# Designing an antibody Fv against methionine–tRNA ligase

Target, methionine–tRNA ligase (possibly a single domain): MPLPEINLEDFQKIDLRVGEILAVERLEGTNKLLVLQVNLGDEERTLVAGLAPYYSPEEMVGKKIIVLANLKPANIRGIKSQGMLLAADDGQGTVSFLTLNRDMPPGSKVR

Starting Fv, numbered sequentially along each chain: VH: DVQLQESGPSLVKPSQTLSLTCSVTGDSIKYQGWSWIRKFPGNRLEYMGYVNRYGKTYYNPSLKSRISITRDTSKNQYYLDLNSVTTEDTATYYCANQTKGYWGQGTLVTVSA VL: DIVLTQSPATLSVTPGNSVSLSCRASQSVFLTLHWYQQKSHESPRLLIKYANRLESGIPSRFSGSGSGTDFTLSINSVETEDFGMYFCQQRLVENYTFGGGTKLEIK

Predicted complex (target, then binder):
Amino acid sequence: MPLPEINLEDFQKIDLRVGEILAVERLEGTNKLLVLQVNLGDEERTLVAGLAPYYSPEEMVGKKIIVLANLKPANIRGIKSQGMLLAADDGQGTVSFLTLNRDMPPGSKVR
Amino acid sequence: DVQLQESGPSLVKPSQTLSLTCSVTGDSIKYQGWSWIRKFPGNRLEYMGYVNRYGKTYYNPSLKSRISITRDTSKNQYYLDLNSVTTEDTATYYCANQTKGYWGQGTLVTVSA
Amino acid sequence: DIVLTQSPATLSVTPGNSVSLSCRASQSVFLTLHWYQQKSHESPRLLIKYANRLESGIPSRFSGSGSGTDFTLSINSVETEDFGMYFCQQRLVENYTFGGGTKLEIK
Repeated sequence: MPLPEINLEDFQKIDLRVGEILAVERLEGTNKLLVLQVNLGDEERTLVAGLAPYYSPEEMVGKKIIVLANLKPANIRGIKSQGMLLAADDGQGTVSFLTLNRDMPPGSKVR
Repeated sequence: DVQLQESGPSLVKPSQTLSLTCSVTGDSIKYQGWSWIRKFPGNRLEYMGYVNRYGKTYYNPSLKSRISITRDTSKNQYYLDLNSVTTEDTATYYCANQTKGYWGQGTLVTVSA
Repeated sequence: DIVLTQSPATLSVTPGNSVSLSCRASQSVFLTLHWYQQKSHESPRLLIKYANRLESGIPSRFSGSGSGTDFTLSINSVETEDFGMYFCQQRLVENYTFGGGTKLEIK
């Protein structure tokens, strides 16, 4: 089912930024959740992401990600998640987080 | 070089509002988060709150009814207002950007009659 | 609030000896535990971020360890310039809190 068309102005309301993963831990008591500390250049944030089945904490540290920075915070298992990491999902059990073909500084605007 | 400088009164009477300014040079405050932190006599630190890049604030629950943090991006300044002060609000007040590790030198504010 | 309890409150040490300072959180803060030094009449100086990452320009005699609720700052071979206050801070989400501090003083 296709989503309706949007105007460029609608997309421009979305604040997407390059983030750098600073620290990752599994959220104990869950099978799917990781708690991430993310550098957005001018601020650092805590994000909760359902990436534990697909990634180890060790391989994620230092990686660049794309963050939806102006999403209203969500309370996930008692932790206020301050944005959302973008990931691709093939619907077949594979999830891959978005990154950059060429490196960019944390906080870089995605357009 | 980024510099933060607190300014405002060094003496405030009980029941008045403590108003401080943080002036920032060498970087724009518009797209960053900015904090107020205070140090009491006896070396206890308290995080008071911050204003984020969207202009939204977070306040320490112990201060929530008395504190206001605002900013003026055209002047590259942000502000602390603490209402209804008592002698227990005597402290050194710091402005800071904790993500980037910038701190002002601090300003001592004494609350006494 | 997440309460951080630092111990000991005061630690007396002869220069050249090593010390460890404790910070315990009332609930898990994961790795979002940071250590600051504050000398008299100075602003706090960040030493260690994210439990164990030494900040640029900080001597390698400083190190940090721990995760979750129990954290340690270690100073190997204390120098006279190291005396002062040490604070831990958690920055998990928004309501950031400091520990009560440990005073490191000359024995």

All structures and effects on binding described here came from computational prediction, and none was measured.

## Round 1: VH Tyr54Gln + VL Leu92Asn

This pair was computed to be highly unfavorable relative to the starting design. VH Tyr54, in CDR-H2, had hydrogen-bonded to target Asp15 and the Ala69 backbone while resting against Asn70. VL Leu92, in CDR-L3, had made a backbone hydrogen bond to target Thr46. The variant could not be placed reliably on the target, and the two effects could not be separated.

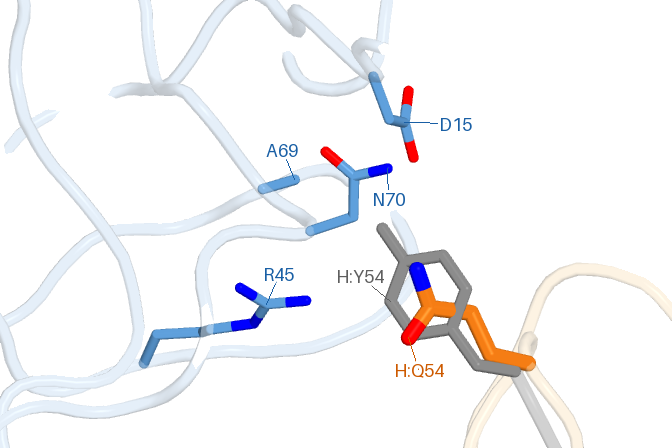
VH Tyr54Gln is overlaid on the earlier pose near target Asp15, Ala69 and Asn70, with the old side chain gray, the new one orange and the target blue. Each close-up shows one of several predicted models, with close polar atoms joined by dashes; the text follows the consensus of the predictions, so the two can differ.

## Round 2: VL Leu92Ser

With serine here, the modelled interaction got much weaker, and its geometry became uncertain. Serine could in principle make the same backbone bond to target Thr46, so that contact did not explain the loss. Leucine's bulk may have supported the loop's shape.

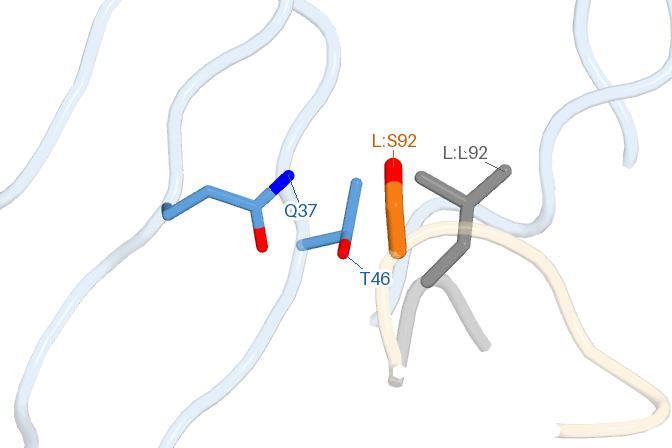
VL Leu92Ser is shown beside target Gln37 and Thr46.

## Round 3: VH Thr99Val + VL Val93Thr

These replacements were together predicted to be harmful. VH Thr99, in CDR-H3, had lain against target Glu43 and Glu44, and VL Val93, in CDR-L3, against target Thr46, Lys80 and Gln82. Each swap exchanged a hydroxyl and a methyl group, altering polarity more than shape. No dependable pose emerged to suggest which mattered.

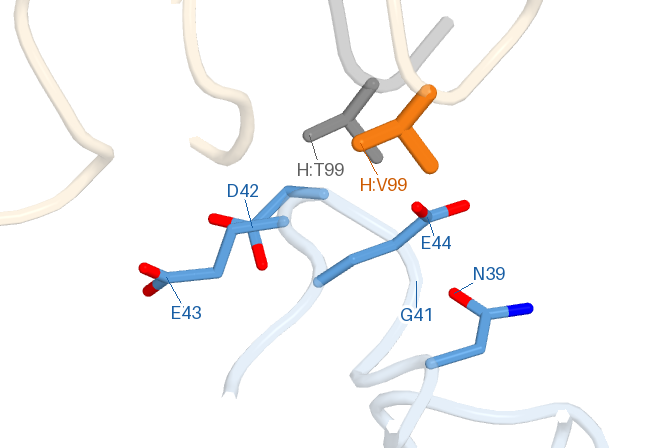
VH Thr99Val is shown near target Asp42, Glu43 and Glu44.

## Round 4: VL Arg53Leu

Leucine at this CDR-L2 position was computed to be strongly unfavorable. The arginine had touched target Leu22 and hydrogen-bonded to its backbone. A leucine side chain cannot donate that bond, which may explain why the model no longer settled on a binding mode.

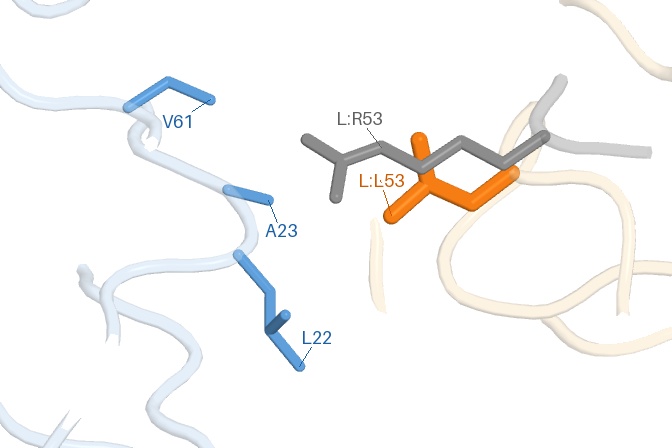
VL Arg53Leu is shown beside target Leu22 and Ala23.

## Round 5: VL Val93Thr

Tried alone, this replacement weakened the modelled interaction and left the pose in doubt. Valine's contacts with target Thr46, Lys80 and Gln82 probably relied on their nonpolar portions, where a hydroxyl would be costly to bury. This replacement could therefore have accounted for the loss in round 3.

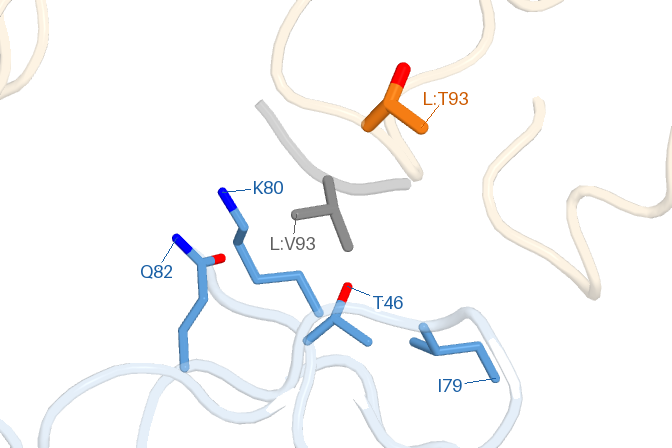
VL Val93Thr is shown among target Thr46, Lys80 and Gln82.

## Round 6: VL Thr32Asn

Asparagine at this CDR-L1 site was predicted to be harmful. Threonine had sat against target Gln37, on a strand, and the variant had no trustworthy placement. Two amides can hydrogen-bond, but the compact, branched threonine perhaps fitted the space better.

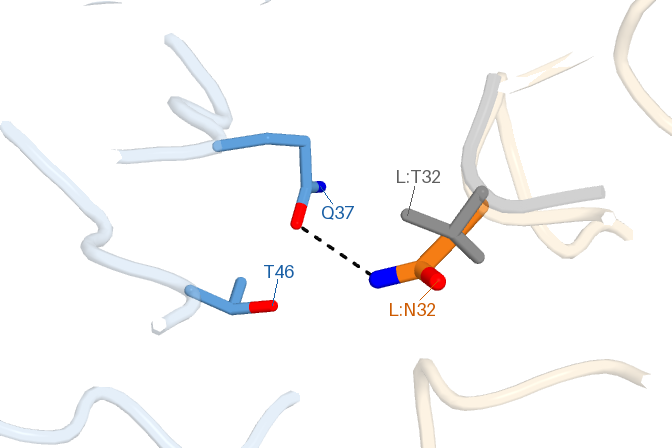
VL Thr32Asn is shown near target Gln37 and Thr46.

## Round 7: VL Tyr50Asp + VL Glu94Leu

The modelled interaction became far weaker with this pair, and no clear pose remained. VL Tyr50, in CDR-L2, had contacted target Leu22, Gln37 and Glu44, hydrogen-bonding to the last. Aspartate removed the ring and would have brought negative charge near that glutamate. In CDR-L3, leucine could not keep the salt bridge from VL Glu94 to target Lys80. Either change could have been responsible.

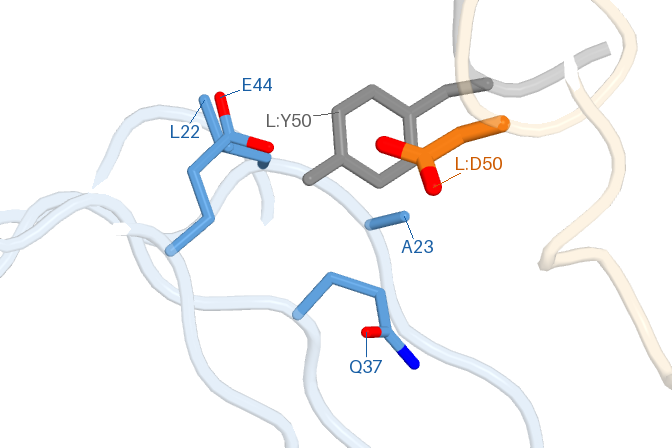
VL Tyr50Asp is overlaid on the earlier pose near target Leu22, Gln37 and Glu44.

## Round 8: VL Leu92Ala

Alanine was computed to be very unfavorable, and the complex was again poorly defined. Like serine, it retained the backbone atoms that had bonded to target Thr46. Since polar and nonpolar small residues both fared badly, lost side-chain volume seemed the likelier cause.

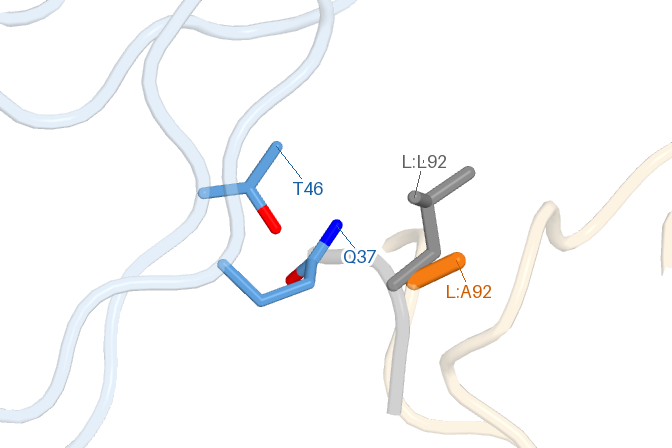
VL Leu92Ala is overlaid on the earlier pose beside target Gln37 and Thr46.

## Round 9: VL Leu92Phe

Phenylalanine was predicted to be helpful, and this variant became the best design so far. The backbone bond to target Thr46 disappeared, while the new residue reached hydrophobic target Ile79. Elsewhere, VH Tyr50 gained a hydrogen bond to target Glu43, the VH Arg53 backbone gained one to target Asp42, and VL Tyr50 met target Ala23. The larger hydrophobic side chain may have helped seat the whole Fv.

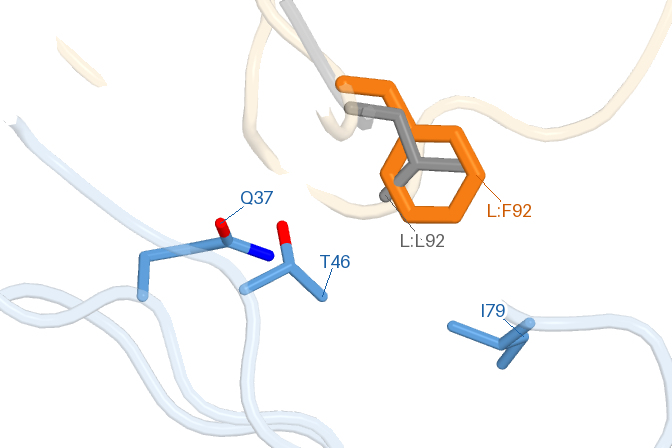
VL Leu92Phe is shown with target Gln37, Thr46 and Ile79.

## Round 10: VL Thr32Leu

Added to the design carrying VL Phe92, this replacement made the modelled interaction much weaker. Threonine's contact with target Gln37 gave way to an unresolved pose. Leucine is bulkier and, like asparagine, branches farther from the backbone, so crowding was plausible.

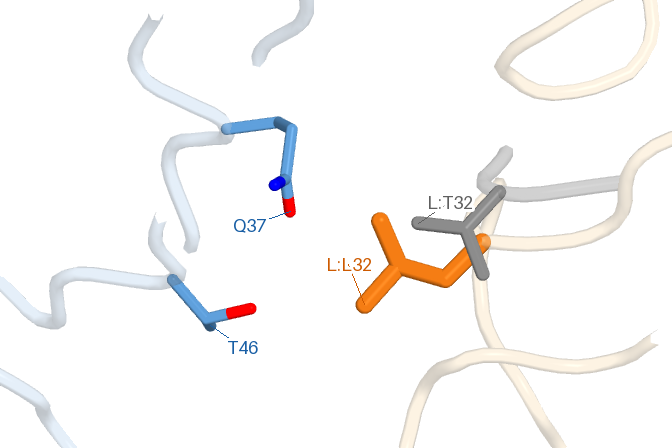
VL Thr32Leu is shown near target Gln37 and Thr46.

## Round 11: VL Thr32Gln

Glutamine was predicted to be very harmful, with no reliable arrangement of the complex. Every substitute tried opposite target Gln37 was longer than threonine, and all lost ground regardless of polarity. That pattern suggested a tight space.

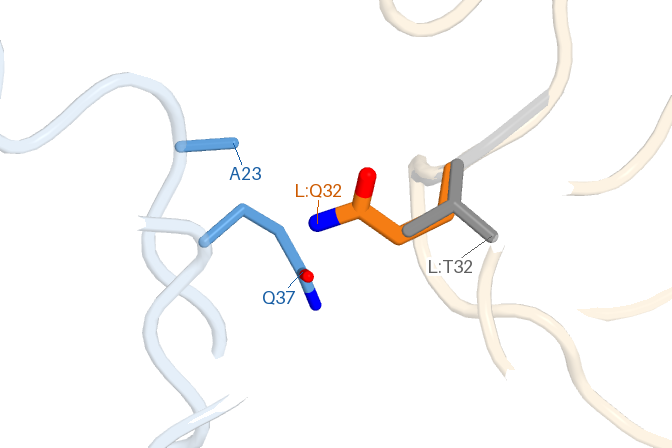
VL Thr32Gln is overlaid on the earlier pose near target Ala23 and Gln37.

## Round 12: VL Tyr50Phe

Removing this hydroxyl was computed to be favorable, and VL Phe50 joined VL Phe92 in the best design so far. The ring kept its contacts with target Leu22, Ala23 and Gln37 but gave up the hydrogen bond to target Glu44. That bond may not have repaid the cost of stripping water from the hydroxyl. VL Phe92 also lost contact with target Ile79, so that contact was apparently dispensable.

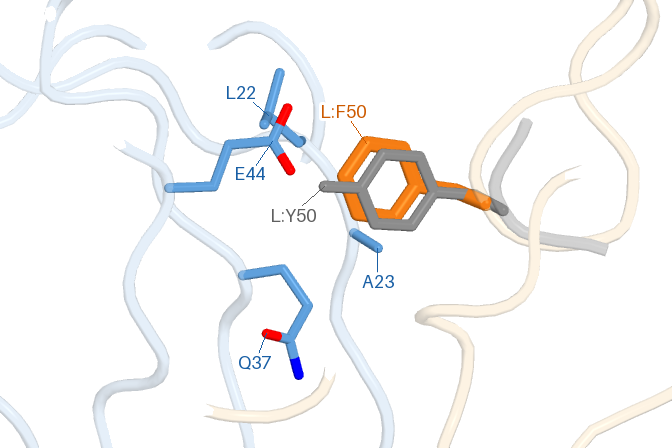
VL Tyr50Phe is shown among target Leu22, Ala23, Gln37 and Glu44.

## Round 13: VH Arg53Lys

The modelled interaction got far weaker with lysine at this CDR-H2 position. By now, arginine had been making a salt bridge and a backbone hydrogen bond to target Asp42, plus hydrogen bonds to the backbones of target Leu40 and Gly107. Lysine kept only the potentially repulsive proximity to target Arg17.

The bonds from VH Gly33 to target Asp42 and from VH Tyr50 to target Glu43 also vanished. New contacts from VH Thr99 to those two acids, and from VL Phe92 to target Ile79, did not compensate. Arginine's broad guanidinium group probably held together a network that a single amine could not.

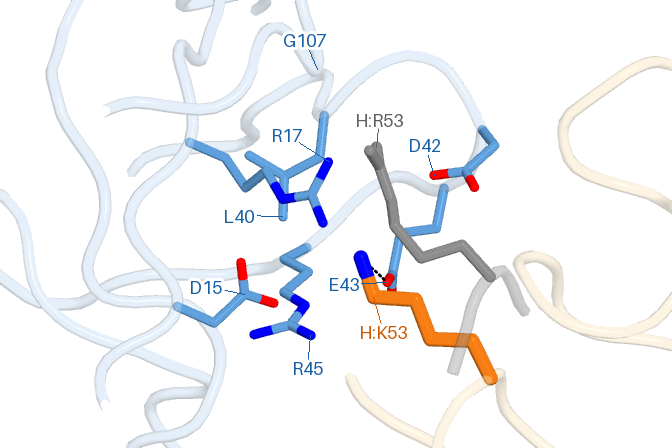
VH Arg53Lys is shown with target Arg17, Leu40, Asp42 and Gly107.

## Round 14: VL Phe30Ile + VL Phe50Leu

Exchanging both rings for aliphatic side chains was computed to be markedly unfavorable. VL Phe30, in CDR-L1, had spanned target Glu25, Leu27, Val35 and Ile79, while VL Phe50 had covered target Leu22, Ala23 and Gln37. Smaller side chains may have left gaps, but the pose was uncertain and neither replacement was tested alone.

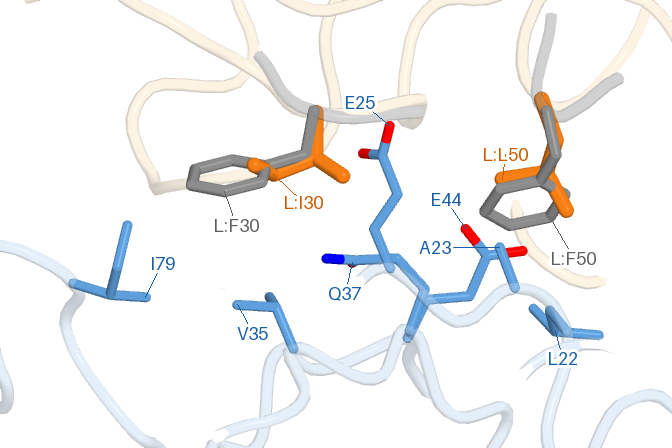
VL Phe30Ile + VL Phe50Leu are shown near target Leu22, Glu25, Val35, Gln37 and Ile79.

## Round 15: VH Tyr54Asn + VH Thr99Val

This combination was predicted to be helpful and was kept. VH Tyr54 had touched and hydrogen-bonded to target Asp15, which asparagine only grazed. VH Thr99 had been skimming the target stretch from Asn39 to Glu44, whereas valine settled against Glu43 and Glu44, perhaps on their methylene groups. Neither replacement was isolated, so the credit belonged to the pair.

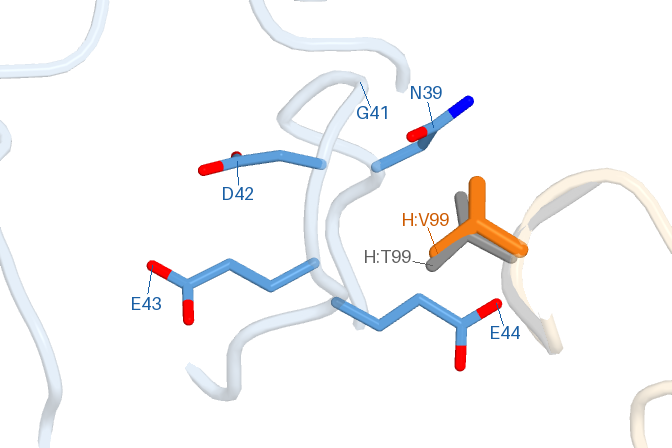
VH Thr99Val is shown near target Asp42, Glu43 and Glu44.

## The final design

The best design overall carried VH Tyr54Asn + VH Thr99Val + VL Tyr50Phe + VL Leu92Phe. It was computed to be far more favorable than the start, with a confidently modelled interface.

Final sequence: VH: DVQLQESGPSLVKPSQTLSLTCSVTGDSIKYQGWSWIRKFPGNRLEYMGYVNRNGKTYYNPSLKSRISITRDTSKNQYYLDLNSVTTEDTATYYCANQVKGYWGQGTLVTVSA VL: DIVLTQSPATLSVTPGNSVSLSCRASQSVFLTLHWYQQKSHESPRLLIKFANRLESGIPSRFSGSGSGTDFTLSINSVETEDFGMYFCQQRFVENYTFGGGTKLEIK

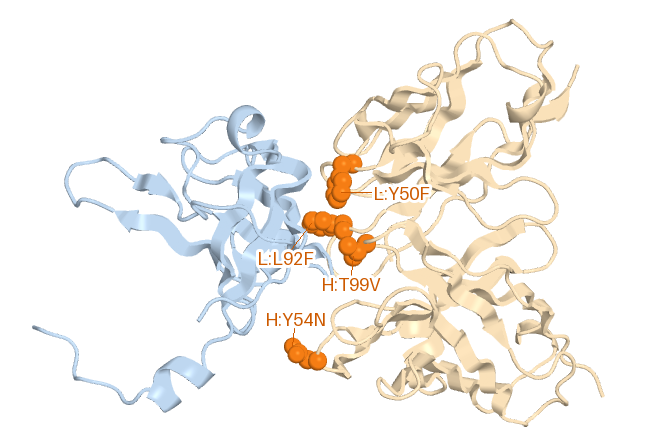
The final complex is shown with the target pale blue, the binder pale orange and the changed side chains as orange spheres.

## What the predictions favored against this target

At the acidic target stretch from Asp42 to Glu44, the predictions favored arginine at VH 53, which engaged Asp42 and the Gly107 backbone. VH Gly33 bonded to the Asp42 backbone, VH Tyr50 to Glu43, and VL Arg91 formed a salt bridge with Glu44, though these three were never varied. VH Val99 and VH Asn54 were supported only as a pair.

Across the target surface around Leu22, Val35, Gln37 and Ile79, the preferred design had phenylalanines at VL 30 and 50, a compact threonine at VL 32, and VL Arg53 bonding to the Leu22 backbone. VL 92 appeared to need hydrophobic bulk, even without a lasting target contact. Target Lys80 was met by nonpolar VL Val93 and acidic VL Glu94, the latter changed only in a pair.

The predictions argued against shrinking VL 92, lengthening VL 32, adding polarity at VL 93, or replacing the arginine at position 53 of either chain, even with lysine in VH.